# An antibody Fv against a WXG100 family protein from Aneurinibacillus

An aspartate on a helical face of the target sat among hydrogen-bond partners from the starting antibody's heavy chain, with charged residues around it and a leucine and a valine nearby. The target was a WXG100 family type VII secretion target from Aneurinibacillus, possibly a single domain of it. All structures and binding effects here came from computational prediction, with no laboratory measurement.

Target: MDSHRVLALANRYRQAANQVMEIQGRIKGTVEWNGAEWKGKRRERFNSDYQETIQAFQRYVRDLQITSDELEKAAVRIEELKKELAKQQQKG

Starting Fv: VH: QVQLQESGPGLVKPSETLSLTCTVSGGDISDSHWSWIRQPPGKGLEWIGRIDNDGFTNYNPSLKSRVTISVDTSKKQFSLKLSSVTAADTAVYYCARSSLGHAFGSFDIWGQGTMVTVSS VL: QSALTQPASVSGSPGQSITISCTGTSSDVGLFHPFSWYQQHPGKAPKFMIYDASKRPSGVSNRFSGSKSGNTASLTISGLQAEDEADYYCSSYALASGLAFGGGTKLTVL

This is the structural model for those sequences.
Amino acid sequence: MDSHRVLALANRYRQAANQVMEIQGRIKGTVEWNGAEWKGKRRERFNSDYQETIQAFQRYVRDLQITSDELEKAAVRIEELKKELAKQQQKG
Amino acid sequence: QVQLQESGPGLVKPSETLSLTCTVSGGDISDSHWSWIRQPPGKGLEWIGRIDNDGFTNYNPSLKSRVTISVDTSKKQFSLKLSSVTAADTAVYYCARSSLGHAFGSFDIWGQGTMVTVSS
Amino acid sequence: QSALTQPASVSGSPGQSITISCTGTSSDVGLFHPFSWYQQHPGKAPKFMIYDASKRPSGVSNRFSGSKSGNTASLTISGLQAEDEADYYCSSYALASGLAFGGGTKLTVL
Repeated sequence: MDSHRVLALANRYRQAANQVMEIQGRIKGTVEWNGAEWKGKRRERFNSDYQETIQAFQRYVRDLQITSDELEKAAVRIEELKKELAKQQQKG
Repeated sequence: QVQLQESGPGLVKPSETLSLTCTVSGGDISDSHWSWIRQPPGKGLEWIGRIDNDGFTNYNPSLKSRVTISVDTSKKQFSLKLSSVTAADTAVYYCARSSLGHAFGSFDIWGQGTMVTVSS
Repeated sequence: QSALTQPASVSGSPGQSITISCTGTSSDVGLFHPFSWYQQHPGKAPKFMIYDASKRPSGVSNRFSGSKSGNTASLTISGLQAEDEADYYCSSYALASGLAFGGGTKLTVL
């Protein structure tokens, strides 16, 4: 697997994180619009569940972003090694 | 929330080592990627190198032989050492953070910059 | 030499739109790398304006937009204002060239 394919995979992870953030944004907009009309204990329970869901989305986004970062670093390391090998062959 | 501040000597003699520290304040710094970038007076931006909190580094190939970047996560600091300086190393030096999801580039937070002059 | 080429200067009148280009100088610059744009007023640190070629950070005016086609990124500023007069830098990563900034573009508002 070459460095360009590894970098392409990193970009797909970053794009996936962006898509999850868009979904979270749409959910937040829906909750704020509908939640303004709710009252009482049913709203309190819903708000608690909603906060847990938001935290889960945030962790998922962060995990996708970290995976993208690690793949980017790996792609760079592969390319650095290729350049070093090319120098050694040029000397030889 | 997160803020960056460069510090270090503003004057360095030729052939000596330029040494700067970036102090990170405010907010969580976990999983962050840090860079040093410089700008000679009246000229453009040049990336020097980067480090993450695990100490993994990458350097601009044109500077690699003279650059060392290190991190101290307990002090929320990362540092630049540039050896064997000449007048060409005179520049404003910035520290910057890459936005999450980018190990390279996408610098969303910058320090104010510190001028370093290389002169006898 | 920068791996990214920008025009040295561009100008426009208040209310007009202008576009600043940023083109990779080798084929590998445009393959995989997100482009970002920075605005820099004299004596100030660069400000994060566009990332991932077209996305705006929070707090950046929607007058600023970005796009990418092949190896060329573009920053478009609509409704020019005097405060837009600044230097603009693109940045991208190329595996062969490393992280690079363009040479910068001075925008003058006439």

Numbering runs sequentially along each chain and follows no antibody scheme. Residues without a heavy-chain or light-chain label belong to the target.

## The light-chain contacts and CDR-H3

With light-chain D28G + Y93F in trial 1, predicted association with the target improved. Light-chain position 28 only grazed His4, before and after. Light-chain Tyr93 had rested on Val76, and the phenylalanine reached Leu7 as well, so dropping the hydroxyl may have suited this nonpolar patch. Light-chain Ser27 and His33 also gained hydrogen bonds to His4 and Glu72, respectively. Neither mutation was tested alone, and both were carried into the current lead.

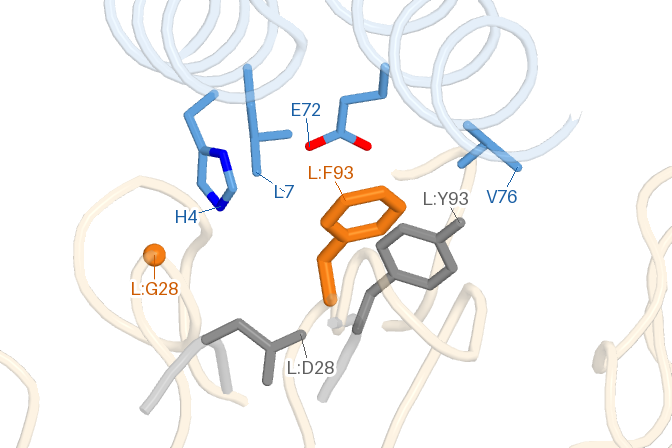
Light-chain Y93F + D28G with His4, Leu7, Glu72 and Val76, showing old side chains in gray, new ones in orange and target residues in blue. The close-ups each come from a single predicted structure, whose polar contacts are dashed; some don't hold up in repeat predictions, and the text doesn't count them.

In trial 2, the predicted outcome of heavy-chain L100T and light-chain D52T + L95N was a large loss, with no reliable placement of the Fv. Heavy-chain Leu100 had lain against Arg62, Gln65 and Ile66, and light-chain Leu95 against Ser3, His4, Ala75 and Glu79. Light-chain Asp52 had hydrogen-bonded to Asn18. Making both leucines polar plausibly sacrificed nonpolar contact.

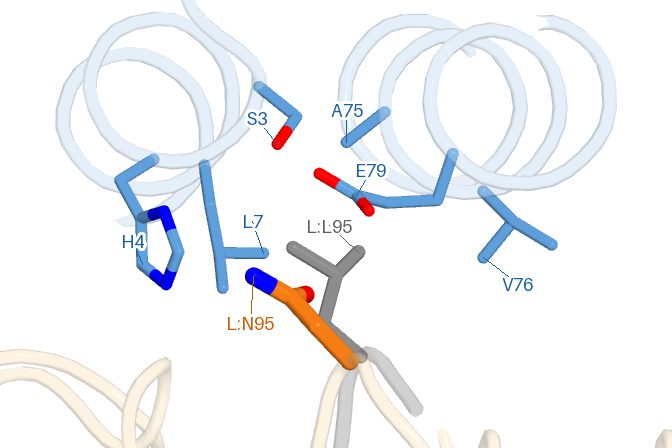
Light-chain L95N laid onto the earlier pose, near His4, Leu7, Ala75 and Glu79.

The modelled effect of heavy-chain N58L + L100P in trial 3 was strongly negative, and the binding position became uncertain. Heavy-chain Asn58 had only brushed Lys73 and Val76. Proline at heavy-chain 100 shortened the side chain that had met Arg62, Gln65 and Ile66, and its ring may have constrained CDR-H3.

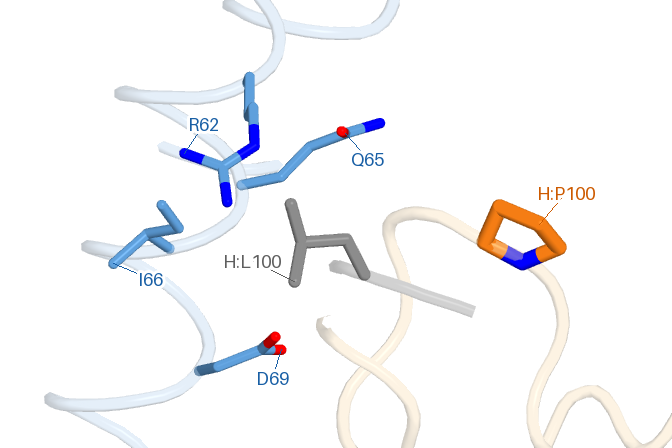
Heavy-chain L100P laid onto the earlier pose, near Arg62, Gln65, Ile66 and Asp69.

With heavy-chain D52E + A103I + F104L engineered in for trial 4, the Fv was expected to be a far looser partner. No dependable complex emerged. Heavy-chain Asp52 had paired with Lys73, heavy-chain Ala103 had lain against Asp69 and bonded to it through the backbone, and heavy-chain Phe104 had covered Glu72, Lys73 and Val76. Charge was conserved, so altered size and shape were likelier causes.

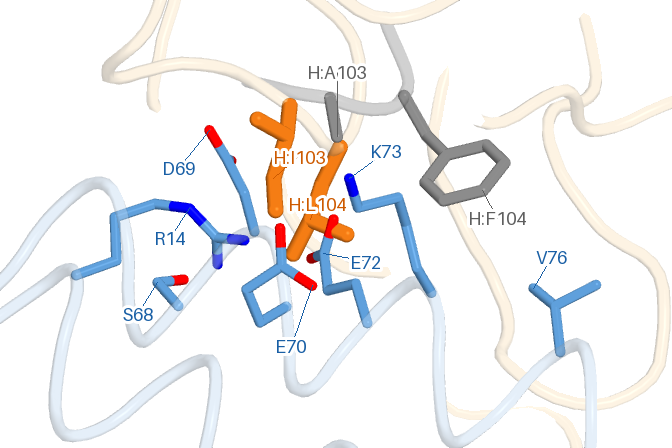
Heavy-chain A103I + F104L laid onto the earlier pose, near Asp69, Glu72, Lys73 and Val76.

Per the model, binding after heavy-chain F56Y + F104H and light-chain F32R moved sharply downward in trial 5, leaving no trustworthy pose. Heavy-chain Phe56 had leaned on Lys73, heavy-chain Phe104 on Glu72, Lys73 and Val76, and light-chain Phe32 on Leu7 and Ala8. Every replacement was more polar, which may have suited these carbon surfaces poorly.

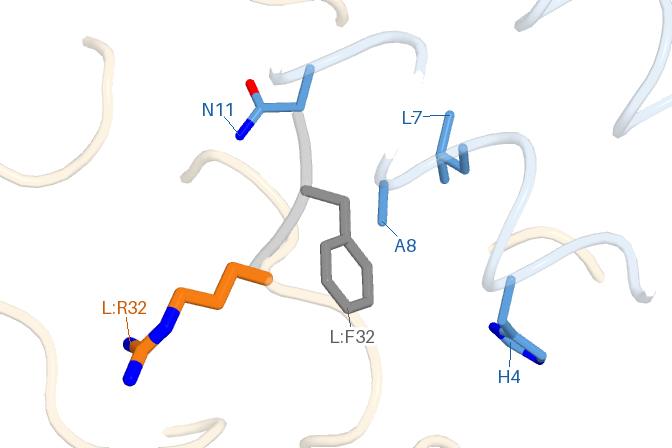
Light-chain F32R beside His4, Leu7, Ala8 and Asn11.

## Asp69 and its surroundings

With heavy-chain D31R + G101Q and light-chain P34Y in trial 6, modelled association improved. Heavy-chain Asp31 had formed a salt bridge with Arg62. The arginine instead lay along Ile66 and paired with Asp69 and Glu70, a sensible charge match despite nearby Lys73. Heavy-chain Gln101 contacted Met21, where the glycine had made backbone hydrogen bonds to Arg14 and Asp69. Light-chain Pro34 had touched Arg14, whereas the tyrosine rested on Leu7 and Asn11 and hydrogen-bonded to the Leu7 backbone.

The pose shifted: heavy-chain Arg50 gained a salt bridge to Glu72, while heavy-chain His102 and Ala103 lost their backbone bonds to Asp69. The credit could not be divided, and all three mutations joined the current lead.

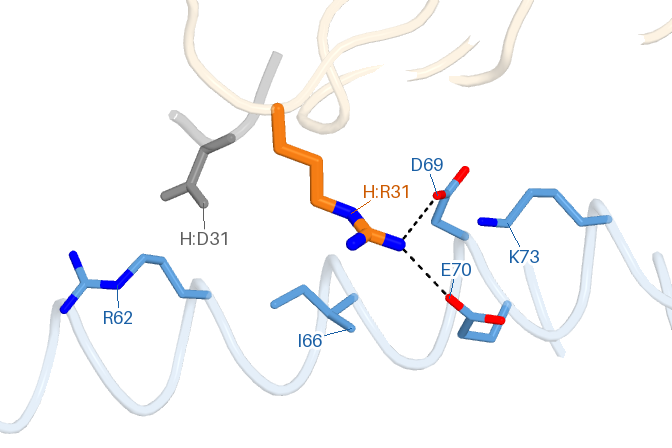
Heavy-chain D31R with Arg62, Ile66, Asp69, Glu70 and Lys73.

In trial 7, the computed outcome of heavy-chain L100E and light-chain K55N was a large loss. The Fv took a different pose, in which neither new residue held a lasting contact. Light-chain Lys55 had held none in the current lead either, but heavy-chain Leu100 had rested against Asp69, where a glutamate would probably have been repelled.

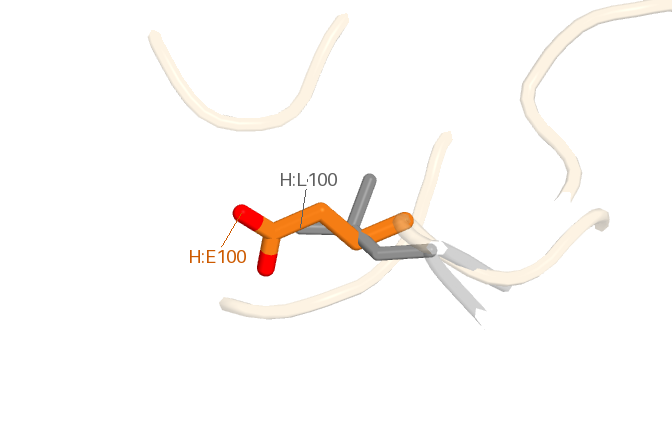
Heavy-chain L100E with the old binder laid onto the new pose and no target residue near enough to draw.

The predicted effect of heavy-chain R31D + H33Q in trial 8 was strongly negative, and the Fv could not be placed with confidence. Restoring the aspartate removed the positive charge that had paired with Asp69 and Glu70. The glutamine replaced a histidine that had hydrogen-bonded to Asp69 and lain against it and Lys73. Disturbing both partners of Asp69 was a plausible cause.

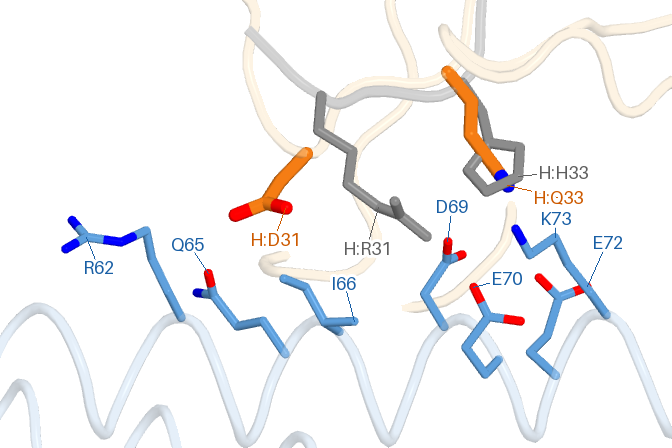
Heavy-chain R31D + H33Q laid onto the earlier pose, near Asp69, Glu70 and Lys73.

Given heavy-chain Q101L and light-chain G30R + Y34I in trial 9, the Fv was predicted to be a much looser partner. The pose moved, and heavy-chain position 101 left Met21 for Arg12 and Tyr13. Light-chain position 30 went from skimming His4 to touching Asn34, and light-chain position 34 traded Leu7 and Asn11 for Ile23 and Phe57. Isoleucine could not supply the tyrosine's hydroxyl, which may have helped hold the earlier position.

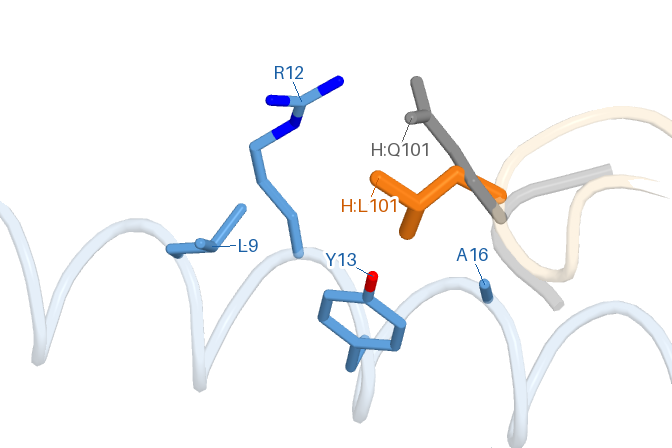
Heavy-chain Q101L with the old binder laid onto the new pose, near Leu9, Arg12, Tyr13 and Ala16.

Modelled binding after heavy-chain H33K + L100F moved downward in trial 10. The lysine formed a salt bridge with Asp69 but lost the histidine's snug contact with Asp69 and Lys73. The phenylalanine met Arg14, Ala17, Gln65 and Ser68 instead of Asp69. Heavy-chain Asp54 gained a salt bridge to Lys73, while heavy-chain Arg31 lost its own to Glu70. The new contacts apparently did not repay the old.

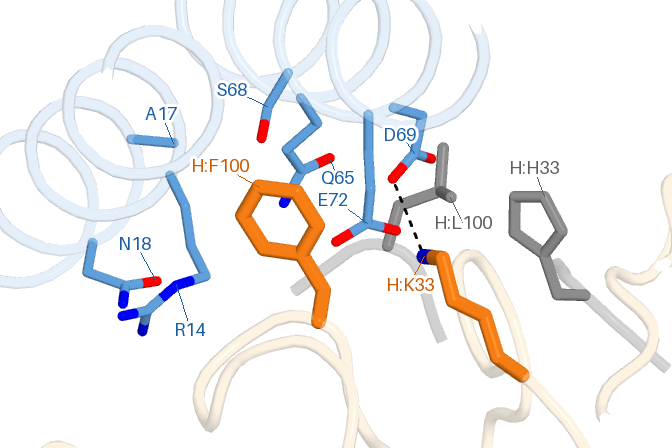
Heavy-chain H33K + L100F with Arg14, Ala17, Gln65, Ser68 and Asp69.

With heavy-chain D52E + L100M and light-chain F93D in trial 11, predicted association deteriorated greatly. In a different pose, heavy-chain position 52 paired with Arg62 instead of Lys73, and heavy-chain position 100 touched Gln55 instead of Asp69. Light-chain Phe93 had contacted Leu7, but the aspartate found no stable partner, as might be expected of a charge offered to a leucine.

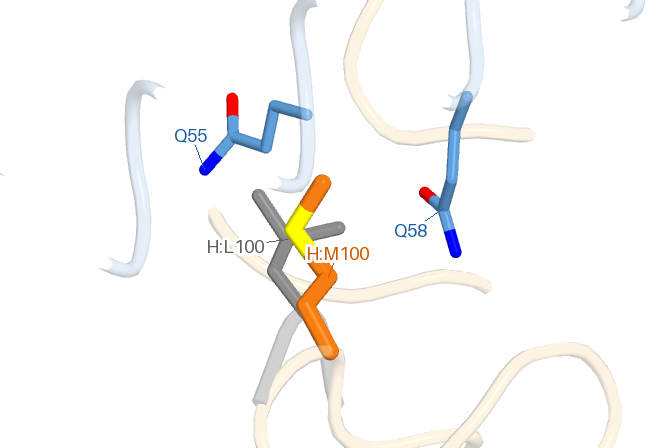
Heavy-chain L100M with the old binder laid onto the new pose, near Gln55 and Gln58.

## The flanks at Leu7 and Arg77

In trial 12, the predicted outcome of heavy-chain F56L + F104M and light-chain Y34L was a large loss. Heavy-chain Phe56 had spanned Lys73, Val76 and Arg77, and the leucine kept no steady contact. Light-chain Leu34 merely brushed Asn11 and Arg14, without the tyrosine's bond to Leu7. Heavy-chain Met104 engaged Glu72 and Lys73 more than the phenylalanine had, but the salt bridges from heavy-chain Arg31 to Glu70 and heavy-chain Arg50 to Glu72 disappeared. Leucine seemed a poor stand-in for the rings on the flanks.

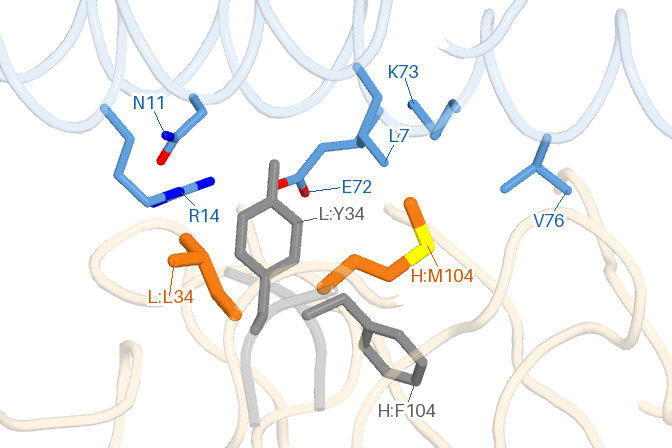
Light-chain Y34L and heavy-chain F104M with Leu7, Asn11, Arg14, Glu72 and Lys73.

The computed effect of heavy-chain F56A and light-chain Y34E in trial 13 was strongly negative, with no credible docking. Alanine was presumably too small to cover Lys73, Val76 and Arg77, and glutamate brought a charge to where a ring had rested on Leu7.

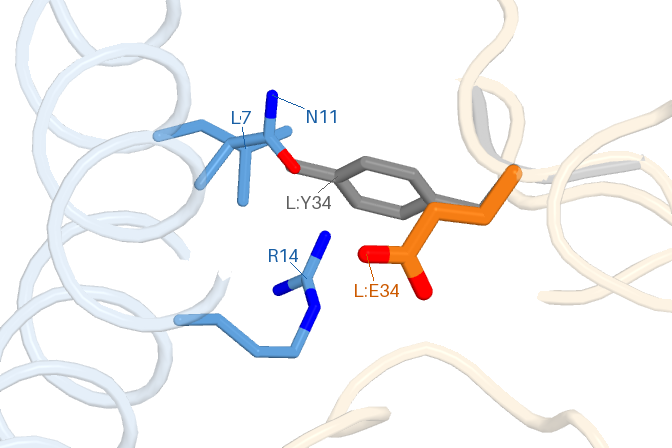
Light-chain Y34E laid onto the earlier pose, near Leu7, Asn11 and Arg14.

Carrying heavy-chain F56L and light-chain Y34H + A96T in trial 14, the Fv was expected to be a far looser partner. Its position was unresolved. The ring over Val76 was gone again, and histidine may have been too short to reproduce the tyrosine's bond to Leu7. Light-chain Ala96 had bonded to Lys83 through its backbone, which threonine could in principle have done too.

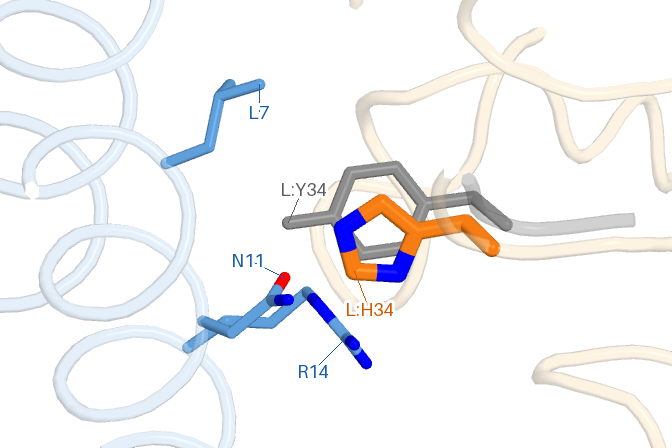
Light-chain Y34H beside Leu7, Asn11 and Arg14.

Per the model, binding after heavy-chain H33Y + F56W and light-chain L95I dropped steeply in trial 15, and no arrangement was convincing. Larger rings replaced the heavy-chain residues at Asp69 and Val76. Light-chain Leu95 had nestled among Ser3, His4, Leu7, Ala75, Val76 and Glu79, where isoleucine's different branching might have fitted poorly. Keeping the chemical class was evidently not enough.

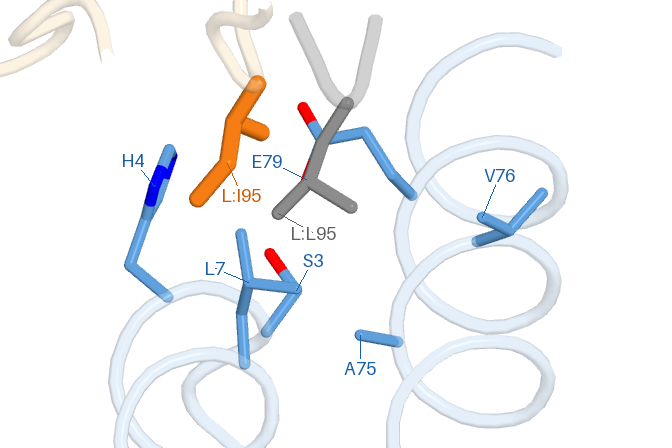
Light-chain L95I laid onto the earlier pose, near His4, Leu7, Ala75, Val76 and Glu79.

With heavy-chain F56L and light-chain Y34W + A96L in trial 16, modelled association deteriorated severely, and the pose could not be trusted. Tryptophan offered a ring to Leu7 and Asn11 but lacked tyrosine's hydroxyl, and leucine added bulk beside Lys83. F56L had also appeared in trials 12 and 14, so the light-chain mutations could not be judged separately.

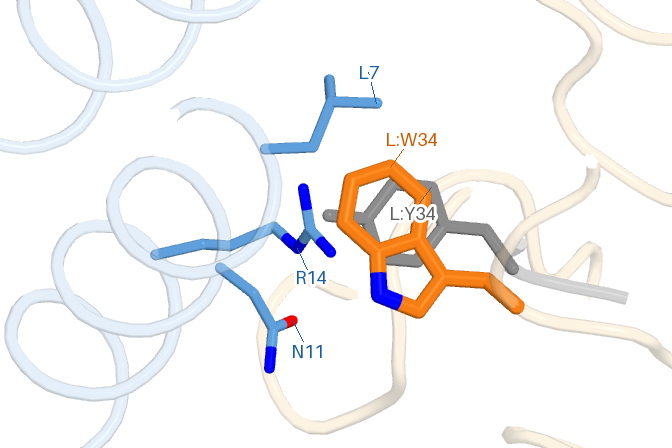
Light-chain Y34W beside Leu7, Asn11 and Arg14.

In trial 17, the predicted outcome of heavy-chain F56Q + Q101N was a large loss. The new glutamine kept Lys73 but gave up Val76 and Arg77, and the asparagine exchanged contact with Met21 for a hydrogen bond to Gln65. Light-chain His33 and Tyr34 gained hydrogen bonds to Asn11, which apparently did not offset the lost nonpolar contact.

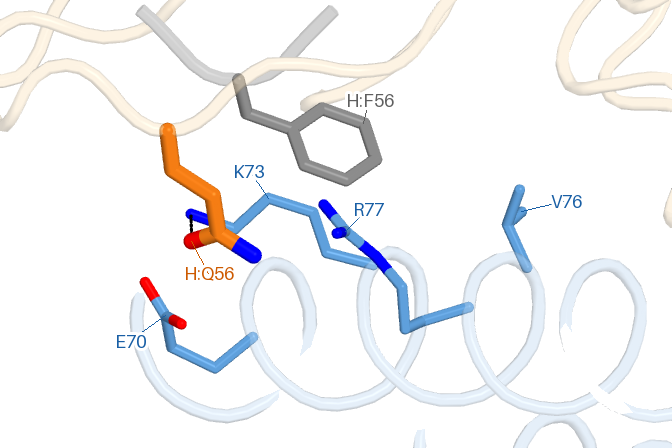
Heavy-chain F56Q with Glu70, Lys73, Val76 and Arg77.

The modelled effect of heavy-chain R31H + H33K + F56E in trial 18 was strongly negative. Heavy-chain His31 touched Arg62, without the arginine's salt bridges to Asp69 and Glu70. Heavy-chain Lys33 paired with Asp69 and Glu72, and heavy-chain Glu56 with Lys73 and Arg77, though it left Val76. Charge pairing alone did not explain the result, and the lost ring contacts may have mattered.

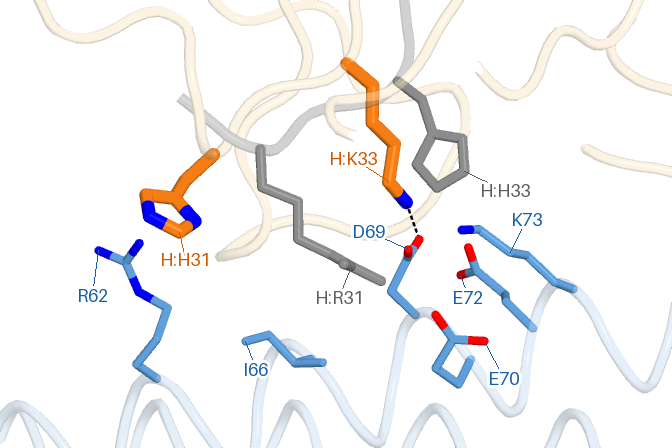
Heavy-chain R31H + H33K with Arg62, Asp69, Glu70, Glu72 and Lys73.

## The interface as a whole

The best design came from trial 6 and carried heavy-chain D31R + G101Q and light-chain D28G + P34Y + Y93F. It was predicted to bind far better than the starting Fv, with moderate confidence in its interface.

Final Fv: VH: QVQLQESGPGLVKPSETLSLTCTVSGGDISRSHWSWIRQPPGKGLEWIGRIDNDGFTNYNPSLKSRVTISVDTSKKQFSLKLSSVTAADTAVYYCARSSLQHAFGSFDIWGQGTMVTVSS VL: QSALTQPASVSGSPGQSITISCTGTSSGVGLFHYFSWYQQHPGKAPKFMIYDASKRPSGVSNRFSGSKSGNTASLTISGLQAEDEADYYCSSFALASGLAFGGGTKLTVL

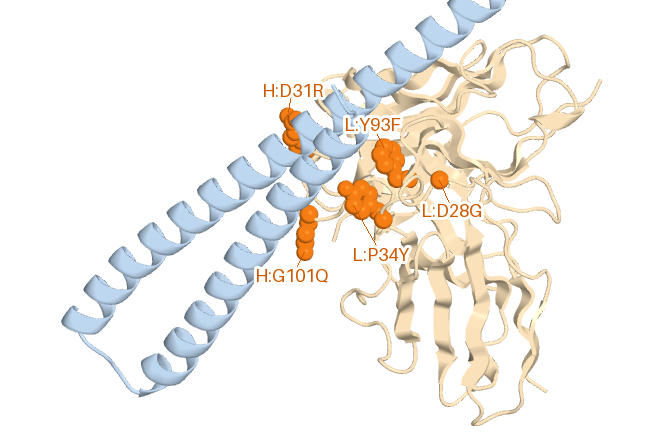
The final complex, with the target in pale blue, the Fv in pale orange and side chains that differ from the start as orange spheres.

Because mutations always came in groups, preferences at single positions remained inferences. At the charged center, the predictions favored heavy-chain Arg31 and His33 around Asp69 and Glu70, heavy-chain Arg50 opposite Glu72, and heavy-chain Asp52 opposite Lys73. They also favored keeping heavy-chain Leu100 against Asp69 and heavy-chain Gln101 against Met21.

On the flanks, the predictions favored well-fitted rings and nonpolar side chains: heavy-chain Phe56 across Lys73, Val76 and Arg77, light-chain Tyr34 and Phe93 at Leu7, and light-chain Leu95 between the Leu7 and Val76 helices. Every variant that replaced heavy-chain Phe56 or Leu100, or light-chain Tyr34 or Leu95, was predicted to bind less well, even when the swap was conservative. The predictions argued against placing acids near Asp69 or Leu7, and against trading close-fitting contact for extra salt bridges or hydrogen bonds.